# Redesigning a Minibinder Against a Nitrospina Nucleotidyltransferase

The target is a nucleotidyltransferase from Nitrospina, possibly one domain of it: MEELPPLNVLLTHLEWNLKRMAEMESQARTEYFRNAALQRYGFTFDSAVRCIRARARENHESCESPEECLRLANERGWLPQDADWSELLESYRKMKPDALAQHGDVIFDKLKEYHTVFATLYTRLAQQG

The starting binder is a 63-residue minibinder: SVREEALRYAVEANIDFLREFYGLDDEFDADDAEEISENIMYNLSNLSPEEAKIVVEYLKEHL

A model of the two together, with the target as the first chain:
Amino acid sequence: MEELPPLNVLLTHLEWNLKRMAEMESQARTEYFRNAALQRYGFTFDSAVRCIRARARENHESCESPEECLRLANERGWLPQDADWSELLESYRKMKPDALAQHGDVIFDKLKEYHTVFATLYTRLAQQG
Amino acid sequence: SVREEALRYAVEANIDFLREFYGLDDEFDADDAEEISENIMYNLSNLSPEEAKIVVEYLKEHL
């Protein structure tokens, strides 16, 4: 079982990741900035899953894999209604340089949508205290 | 503080992601370590001079 810091620490980190991810939306469409934005998505995805895992443990539930955690978050109403959480996971699994050479443009064009999902998660977890 | 703990955690978590992203097993070489440090420093919230010193020291421990 992964040892995690308190949820408020994890939420602080998620908030920073969300801000940096959003800042990349206004950057020039170059390979350099595209890759930087995709790495921010990776940071955001990791921190979001850890927030879910920590909140689940507070509720005496568990999720170990990213898939389990995203499914749990969706079932608990922490994600926007009708969020395509499996797409978030599929895109995260492509966070490798060779996969991004083939898929990076498509994923980059969806980052605004992904940001909205994780920003909603942040808000809902932060409000529950 | 929560902020200081979050800074330390963020450094470790972001290093772990980048290590996997690039397929690195162990140590970064000096050029990679400098580039990764700049990447991580950018990703953190507005650091005071004191906080930047803490983060730089922590990066040295993990890179």
């Amino acid at each position: 079982m992964e040892e995690l810091p308190p949820l408020n620490v994890l939420l602080t980190h998620l908030e920073w990741n969300l801000k940096r991810m959003a800042e990349m939306e206004s950057q020039a469409r170059t390979e350099y900035f595209r890759n930087a934005a995709l790495q921010r998505y990776g940071f955001t995805f990791d921190s979001a899953v850890r927030c879910i895992r920590a909140r689940a443990r507070e509720n005496h539930e568990s999720c170990e894999s990213p898939e389990e955690c995203l499914r749990l978050a969706n079932e608990r109403g922490w994600l926007p209604q009708d969020a395509d959480w499996s797409e978030l996971l599929e895109s995260y699994r492509k966070m490798k340089p060779d996969a991004l050479a083939q898929h990076g443009d498509v994923i980059f064009d969806k980052l605004k949508e992904y940001h909205t999902v994780f920003a909603t998660l942040y808000t809902r977890l932060a409000q529950q205290g | 503080s929560v902020r200081e703990e979050a800074l330390r955690y963020a450094v470790e978590a972001n290093i772990d992601f980048l290590r996997e992203f690039y397929g690195l097993d162990d140590e970064f070489d000096a050029d990679d370590a400098e580039e990764i440090s700049e990447n991580i420093m950018y990703n953190l919230s507005n650091l005071s001079p004191e906080e930047a010193k803490i983060v730089v020291e922590y990066l040295k421990e993990h890179l």

The target site is mostly helical. It mixes nonpolar and aromatic residues (Val9, Leu10, Trp16, Phe43, Tyr92) with basic ones (Arg20, Arg40, Arg50) and one acid, Asp46. Loop residues Pro5, Pro6, Met95, Lys96 and Pro97 complete it.

The binder meets this site mainly through its helix 1. Val2, Ala6, Leu7, Tyr9 and Ala10 lie along the target's first helix, while Phe17 and Phe21 cover Phe43, Tyr92 and the Met95 to Pro97 loop. Helix 2 and the loop after it, including Tyr42, Asn43, Leu44 and Ser45, reach Trp16, Asn17 and Arg20.

Every structure and every outcome here is computed; no binding has been measured. Each round is compared with the current lead, the best design so far.

Round 1. The swaps are Ser45Pro and Tyr58Ala. Binder Ser45, in the loop after helix 2, rests on target Trp16; Tyr58, on helix 3, has no steady target contact. The pair outperforms the start by a wide margin in silico and becomes the current lead. Pro45 still rests on Trp16, and binder Arg3 and Ala10 now reach it too. Proline's nonpolar ring probably suits the indole better than a hydroxyl does, though the pair was not separated.

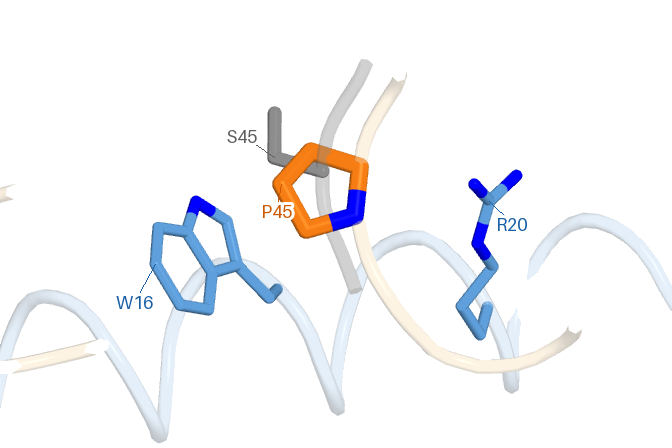
Ser45Pro near target Trp16 and Arg20, with the old side chain in gray, the new one in orange and target residues in blue. Only one of the repeated predictions is pictured each time, with dashes for its possible hydrogen bonds; some don't hold up in repeat predictions, and the text doesn't count them.

Round 2. Three swaps come together: Tyr9Phe, Leu44Phe and Pro45Arg. Binder Tyr9 hydrogen-bonds to target Arg50 and lies against Pro5 and Leu10; Leu44 and Pro45 both cover Trp16. The trio underperforms in silico, so the current lead stays. Phe9 keeps the nonpolar contacts but not the hydrogen bond, Phe44 hardly meets Trp16, and Arg45 sits near target Arg40. Repulsion between those like charges may contribute.

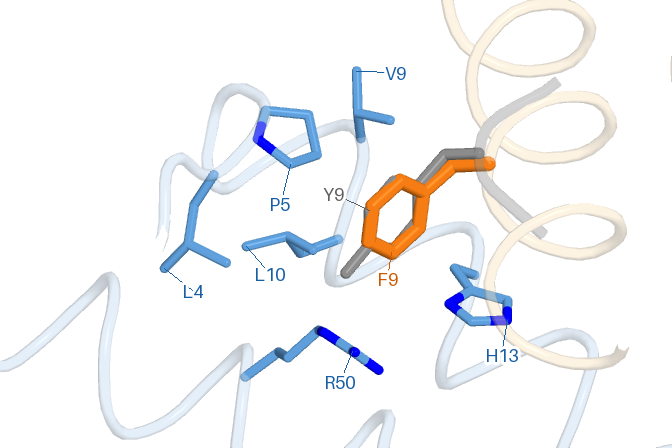
Tyr9Phe near target Pro5, Leu10, His13 and Arg50.

Round 3. Phe17Arg and Phe21Arg put two positive charges on helix 1. Phe17 lies against target Gln39, Gly42, Phe43, Tyr92 and Met95; Phe21 covers Gln39, Met95, Lys96, Pro97 and Leu100. The double swap underperforms badly in silico and is dropped. Arg17 does gain a salt bridge with Asp46 and a hydrogen bond to Tyr92, but Arg21 keeps only Pro97. The new polar contacts probably do not repay the lost nonpolar cover.

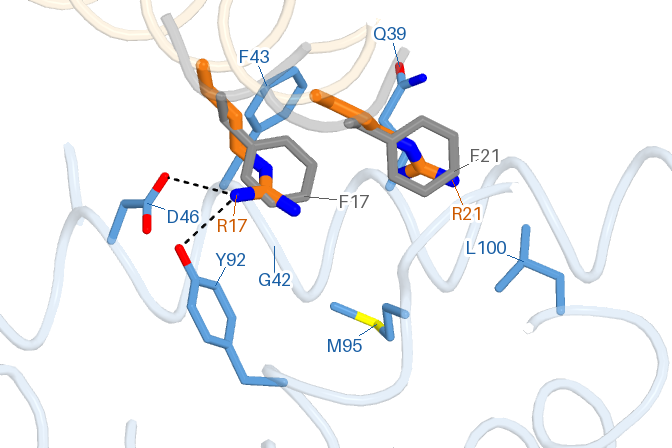
Phe17Arg and Phe21Arg near target Gln39, Phe43, Asp46, Tyr92 and Met95.

Round 4. The swaps are Ala13Arg, Phe17Trp and Tyr42Ala. Binder Ala13 only grazes target His13 and Arg50, Phe17 makes the contacts described above, and Tyr42 offers a backbone hydrogen bond to Arg20. The set outperforms the current lead in silico and replaces it. Arg13 forms a salt bridge with Asp46, despite lying close to the like-charged Arg50. Trp17 keeps most of the aromatic contact and adds hydrogen bonds to Tyr92 and the backbone of Gly42. Ala42 retains its backbone bond. The added polar contacts are a plausible reason, but the three shares are unknown.

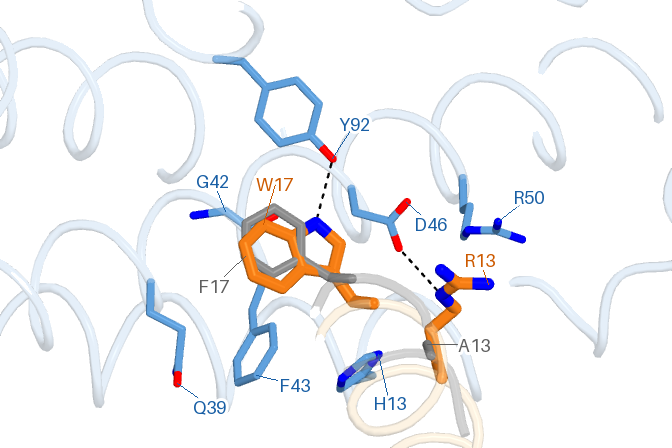
Ala13Arg and Phe17Trp near target His13, Gly42, Phe43, Asp46, Arg50 and Tyr92.

Round 5. Arg13Ala and Pro45Gly are tried. Arg13 holds Asp46 and lies along target His13 and Arg50; Pro45 covers Trp16. The variant underperforms by a large margin in silico, and the current lead is kept. Ala13 has only faint contact with His13 and Asp46, Gly45 leaves Trp16, and neighboring Leu44 loses its backbone hydrogen bond to Arg20. The likely cause is lost contact at both sites, in proportions that cannot be told.

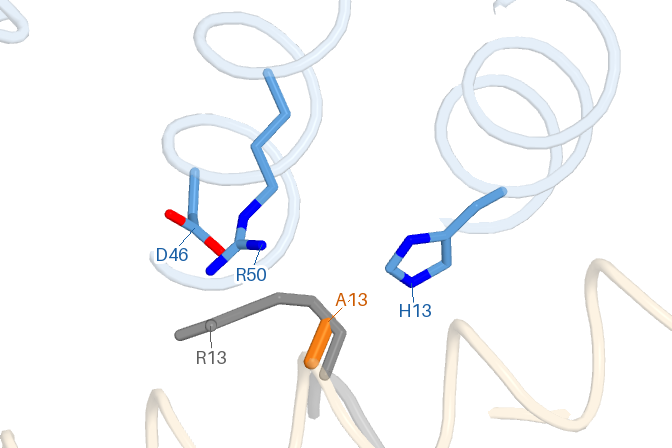
Arg13Ala near target His13, Asp46 and Arg50.

Round 6. Phe21Tyr is paired with Pro45Val. Phe21 lies on target Met95, Lys96 and Pro97, and Pro45 on Trp16. In silico the pair falls far short of the current lead, which stands. Tyr21 keeps all three contacts and adds Gln39, so its contacts do not explain the drop. Val45 loses Trp16, and the backbone bond from Leu44 to Arg20 goes too; these losses are the likelier reason.

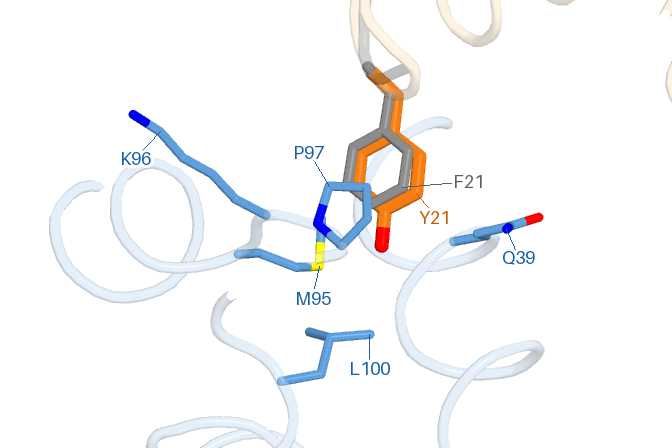
Phe21Tyr near target Gln39, Met95, Lys96 and Pro97.

Round 7. The swaps are Tyr22Leu and Leu44Arg. Tyr22, late in helix 1, touches target Pro97; Leu44 covers Trp16 and bonds through its backbone to Arg20. The result underperforms heavily in silico, leaving the current lead in place. The binder shifts on the target, neither new residue keeps a steady contact, and Arg13 loses its salt bridge with Asp46. A charged side chain is probably a poor replacement for leucine beside Trp16.

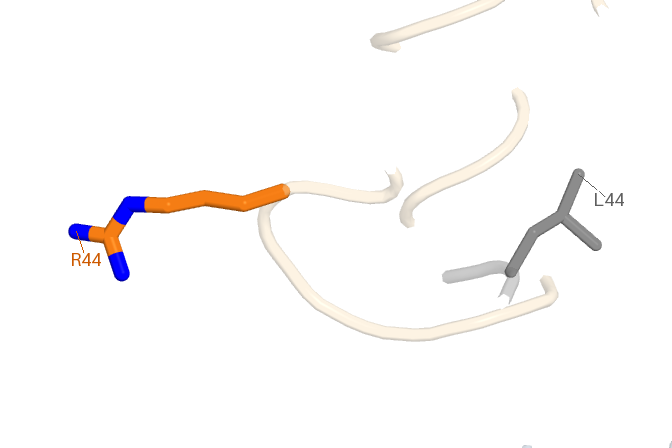
Leu44Arg, with the old binder laid onto the new pose and no target residue close enough to be drawn.

Round 8. Ala6Arg, Ala42Lys and Leu44Arg add three positive charges. Ala6 nestles against target Thr12 and Trp16, Ala42 gives its backbone bond to Arg20, and Leu44 covers Trp16. The trio underperforms severely in silico and is set aside. The model settles on no reliable placement, so new contacts cannot be read. Added positive charge near Arg20 is one plausible problem.

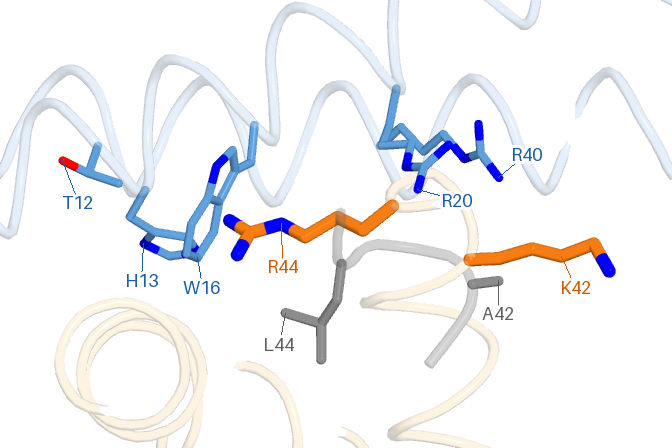
Ala42Lys and Leu44Arg near target Trp16, Arg20 and Arg40, with the variant laid onto the earlier design's pose.

Round 9. Leu7Gly and Ala42Leu are combined. Leu7, on helix 1, lies against target Trp16; Ala42 has its backbone bond to Arg20. The pair underperforms by a wide margin in silico, and the current lead holds. Gly7 hardly meets Trp16, while Leu42 loses the backbone bond and only brushes Arg20 and Arg40. Glycine has no side chain with which to cover the tryptophan, which probably matters.

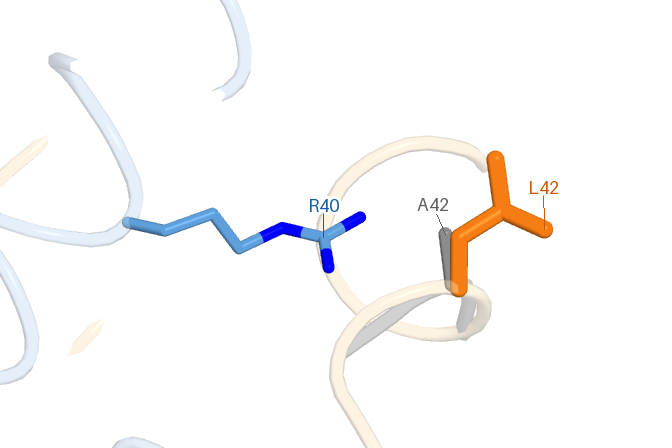
Ala42Leu near target Arg40.

Round 10. Trp17Phe and Ala42Phe are tried. Trp17 combines aromatic contact with hydrogen bonds to target Tyr92 and the Gly42 backbone; Ala42 bonds to Arg20 through its own backbone. The variant underperforms in silico, though less severely than several others, and is not carried forward. Phe17 still covers Gly42, Phe43, Tyr92 and Met95 but cannot hydrogen-bond through its side chain. Phe42 loses the backbone bond, and Arg13 loses its salt bridge. Fewer polar contacts may explain the result.

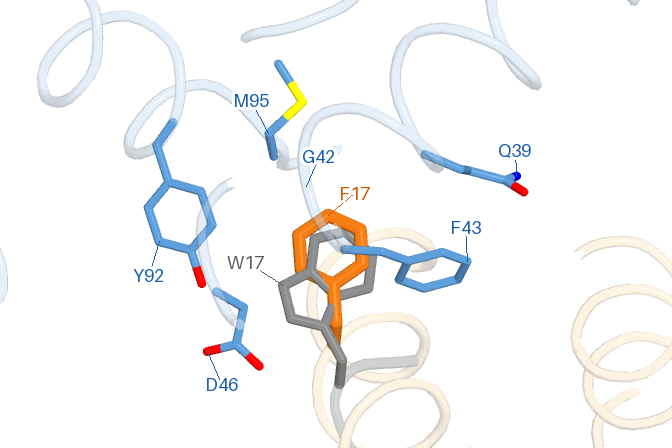
Trp17Phe near target Gly42, Phe43, Asp46, Tyr92 and Met95.

Round 11. Ala6Tyr and Ala10Gly alter two small residues on helix 1. Ala6 lies against target Thr12 and Trp16, Ala10 against His13 and Trp16. Together they underperform badly in silico, so the current lead remains. Tyr6 meets Val9 and Thr12 but not Trp16, and Gly10 only grazes His13. Reduced cover over Trp16 is the likely reason.

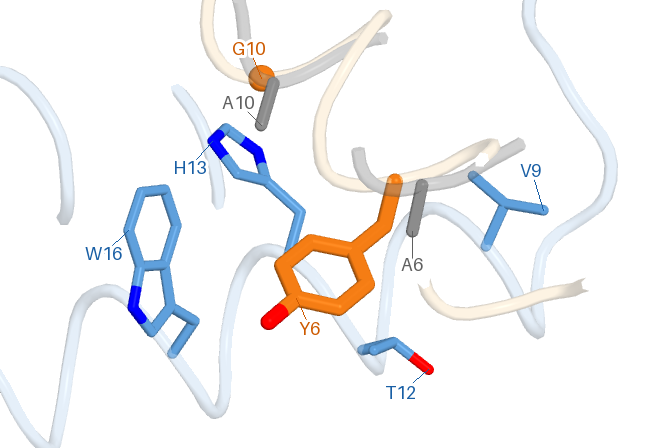
Ala6Tyr and Ala10Gly near target Val9, Thr12, His13 and Trp16.

Round 12. The swaps are Arg3Pro, Asn43Trp and Pro45Val. Arg3 makes slight contact with target Trp16, Asn43 lies on Phe43, and Pro45 covers Trp16. The set underperforms heavily in silico and is discarded. With no dependable predicted placement, contacts offer no explanation. The much larger tryptophan may not fit where asparagine does.

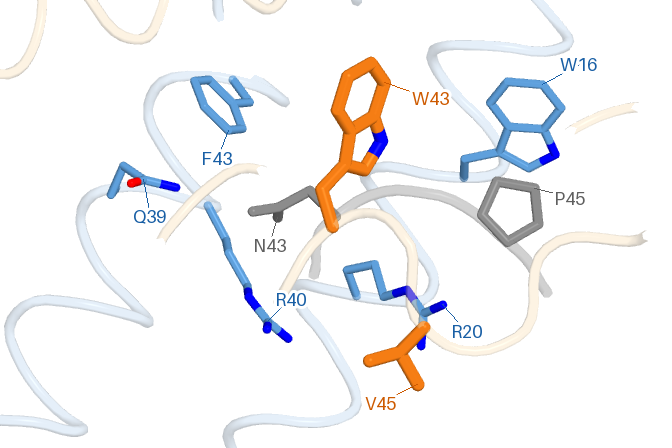
Asn43Trp and Pro45Val near target Trp16, Arg20, Arg40 and Phe43, with the variant laid onto the earlier design's pose.

Round 13. Val2Asp, Trp17Phe and Asn43Asp are tried. Val2 lies against target Asn8 and Val9, Trp17 spans Gly42 to Tyr92, and Asn43 rests on Phe43. The trio underperforms by a large margin in silico; the current lead is unchanged. Again the binder's placement is uncertain and the contacts cannot be read. Replacing valine with a charged residue beside Val9 is probably unfavorable.

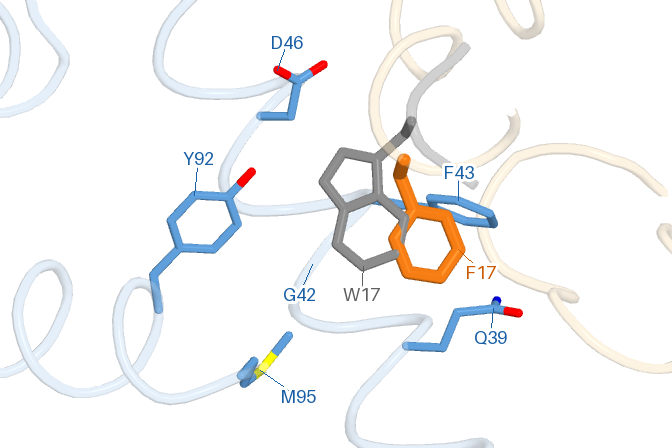
Trp17Phe near target Gly42, Phe43, Asp46, Tyr92 and Met95, with the variant laid onto the earlier design's pose.

Round 14. Glu5Val, Arg13Tyr and Leu18Gln fall on helix 1. Glu5 touches target Val9, Arg13 holds Asp46, and Leu18 covers Gln39 and Phe43. The variant underperforms greatly in silico and goes no further. Val5 keeps Val9, and Tyr13 hydrogen-bonds to Asp46 but has no charge for a salt bridge. Gln18 loses Phe43, perhaps because its polar side chain suits that ring less well.

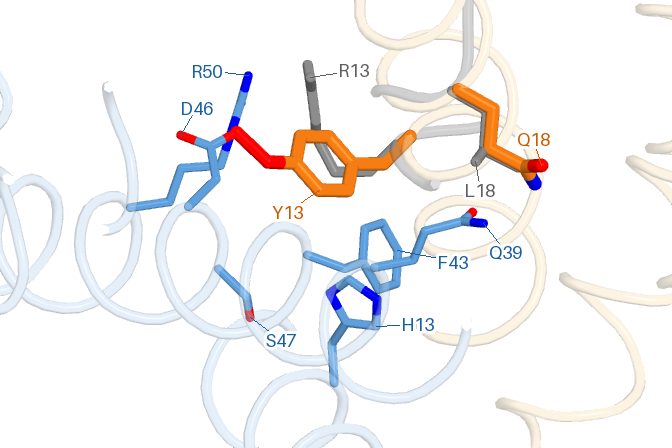
Arg13Tyr and Leu18Gln near target His13, Gln39, Phe43, Asp46 and Arg50.

Round 15. The swaps are Asp25Ser and Asn39Ile. Asp25, in a loop, has no steady target contact; Asn39, on helix 2, hydrogen-bonds to target Gln39. The pair outperforms the current lead in silico and takes its place. Ile39 gives up that bond and lies against Phe43 instead. Nonpolar contact with the aromatic ring is a likely benefit, though Asp25Ser could also contribute.

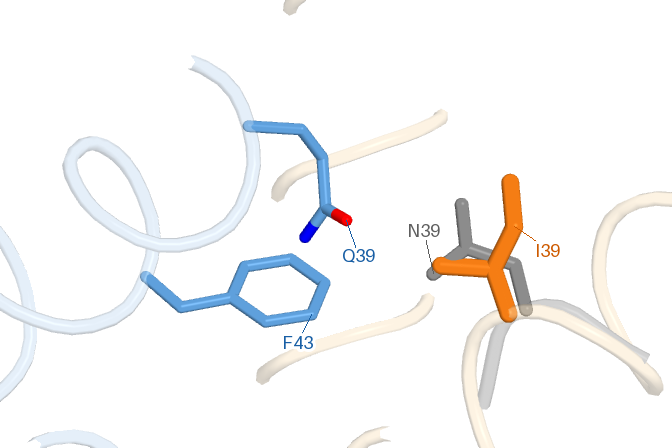
Asn39Ile near target Gln39 and Phe43.

Round 16. Ala42Phe and Pro45Ser are tried. Ala42 bonds through its backbone to target Arg20, and Pro45 covers Trp16. The pair underperforms by a wide margin in silico, so the current lead stays. Phe42 keeps the backbone bond and adds contact with Arg40; Ser45 hydrogen-bonds to Arg20 but leaves Trp16, and Leu44 loses its backbone bond. Weaker cover of Trp16 is the likelier cause.

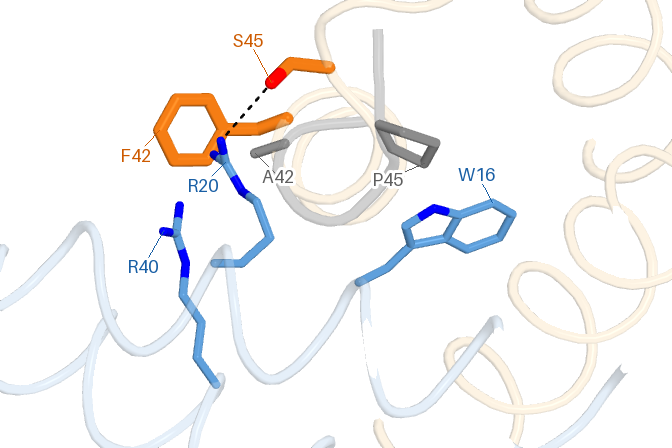
Ala42Phe and Pro45Ser near target Trp16, Arg20 and Arg40.

The design from round 15 is the overall best, predicted to be far better than the start, with a confident modelled interface: SVREEALRYAVERNIDWLREFYGLSDEFDADDAEEISEIIMANLPNLSPEEAKIVVEALKEHL

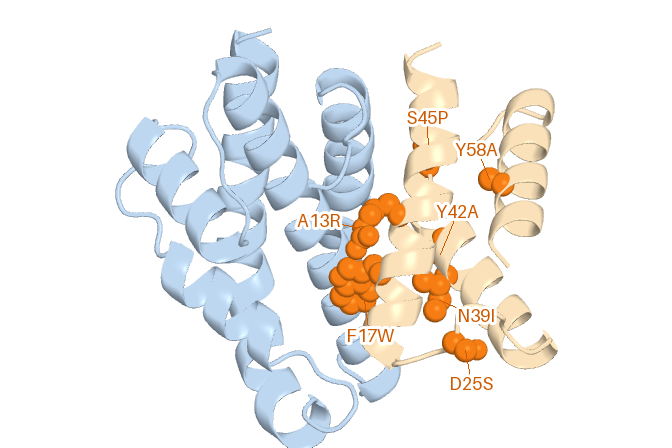
The whole final complex, with the target in pale blue, the binder in pale orange and the side chains that differ from the start as orange spheres.

What does this target want from a binder? The predictions favor close nonpolar cover of target Trp16, shared by binder Ala6, Leu7, Ala10, Leu44 and Pro45. Small residues suit 6 and 10, and leucine suits 7 and 44. At 45, proline is favored; arginine, glycine, valine and serine all appear in weaker variants. Alanine is favored at 42, where the backbone bonds to Arg20 and larger side chains bring no predicted gain.

Around target Phe43 and Tyr92, the predictions favor an aromatic residue at 17, with tryptophan ahead of phenylalanine, and nonpolar residues at 18 and 39. Phenylalanine at 21 suits the Met95 to Pro97 loop. Arginine at 13 offers Asp46 a partner that neither alanine nor tyrosine matches. What to avoid is positive charge at 17, 21 or 44, and gaps over Trp16. Every round changes several residues at once, so these remain preferences of position, not proven effects of single swaps.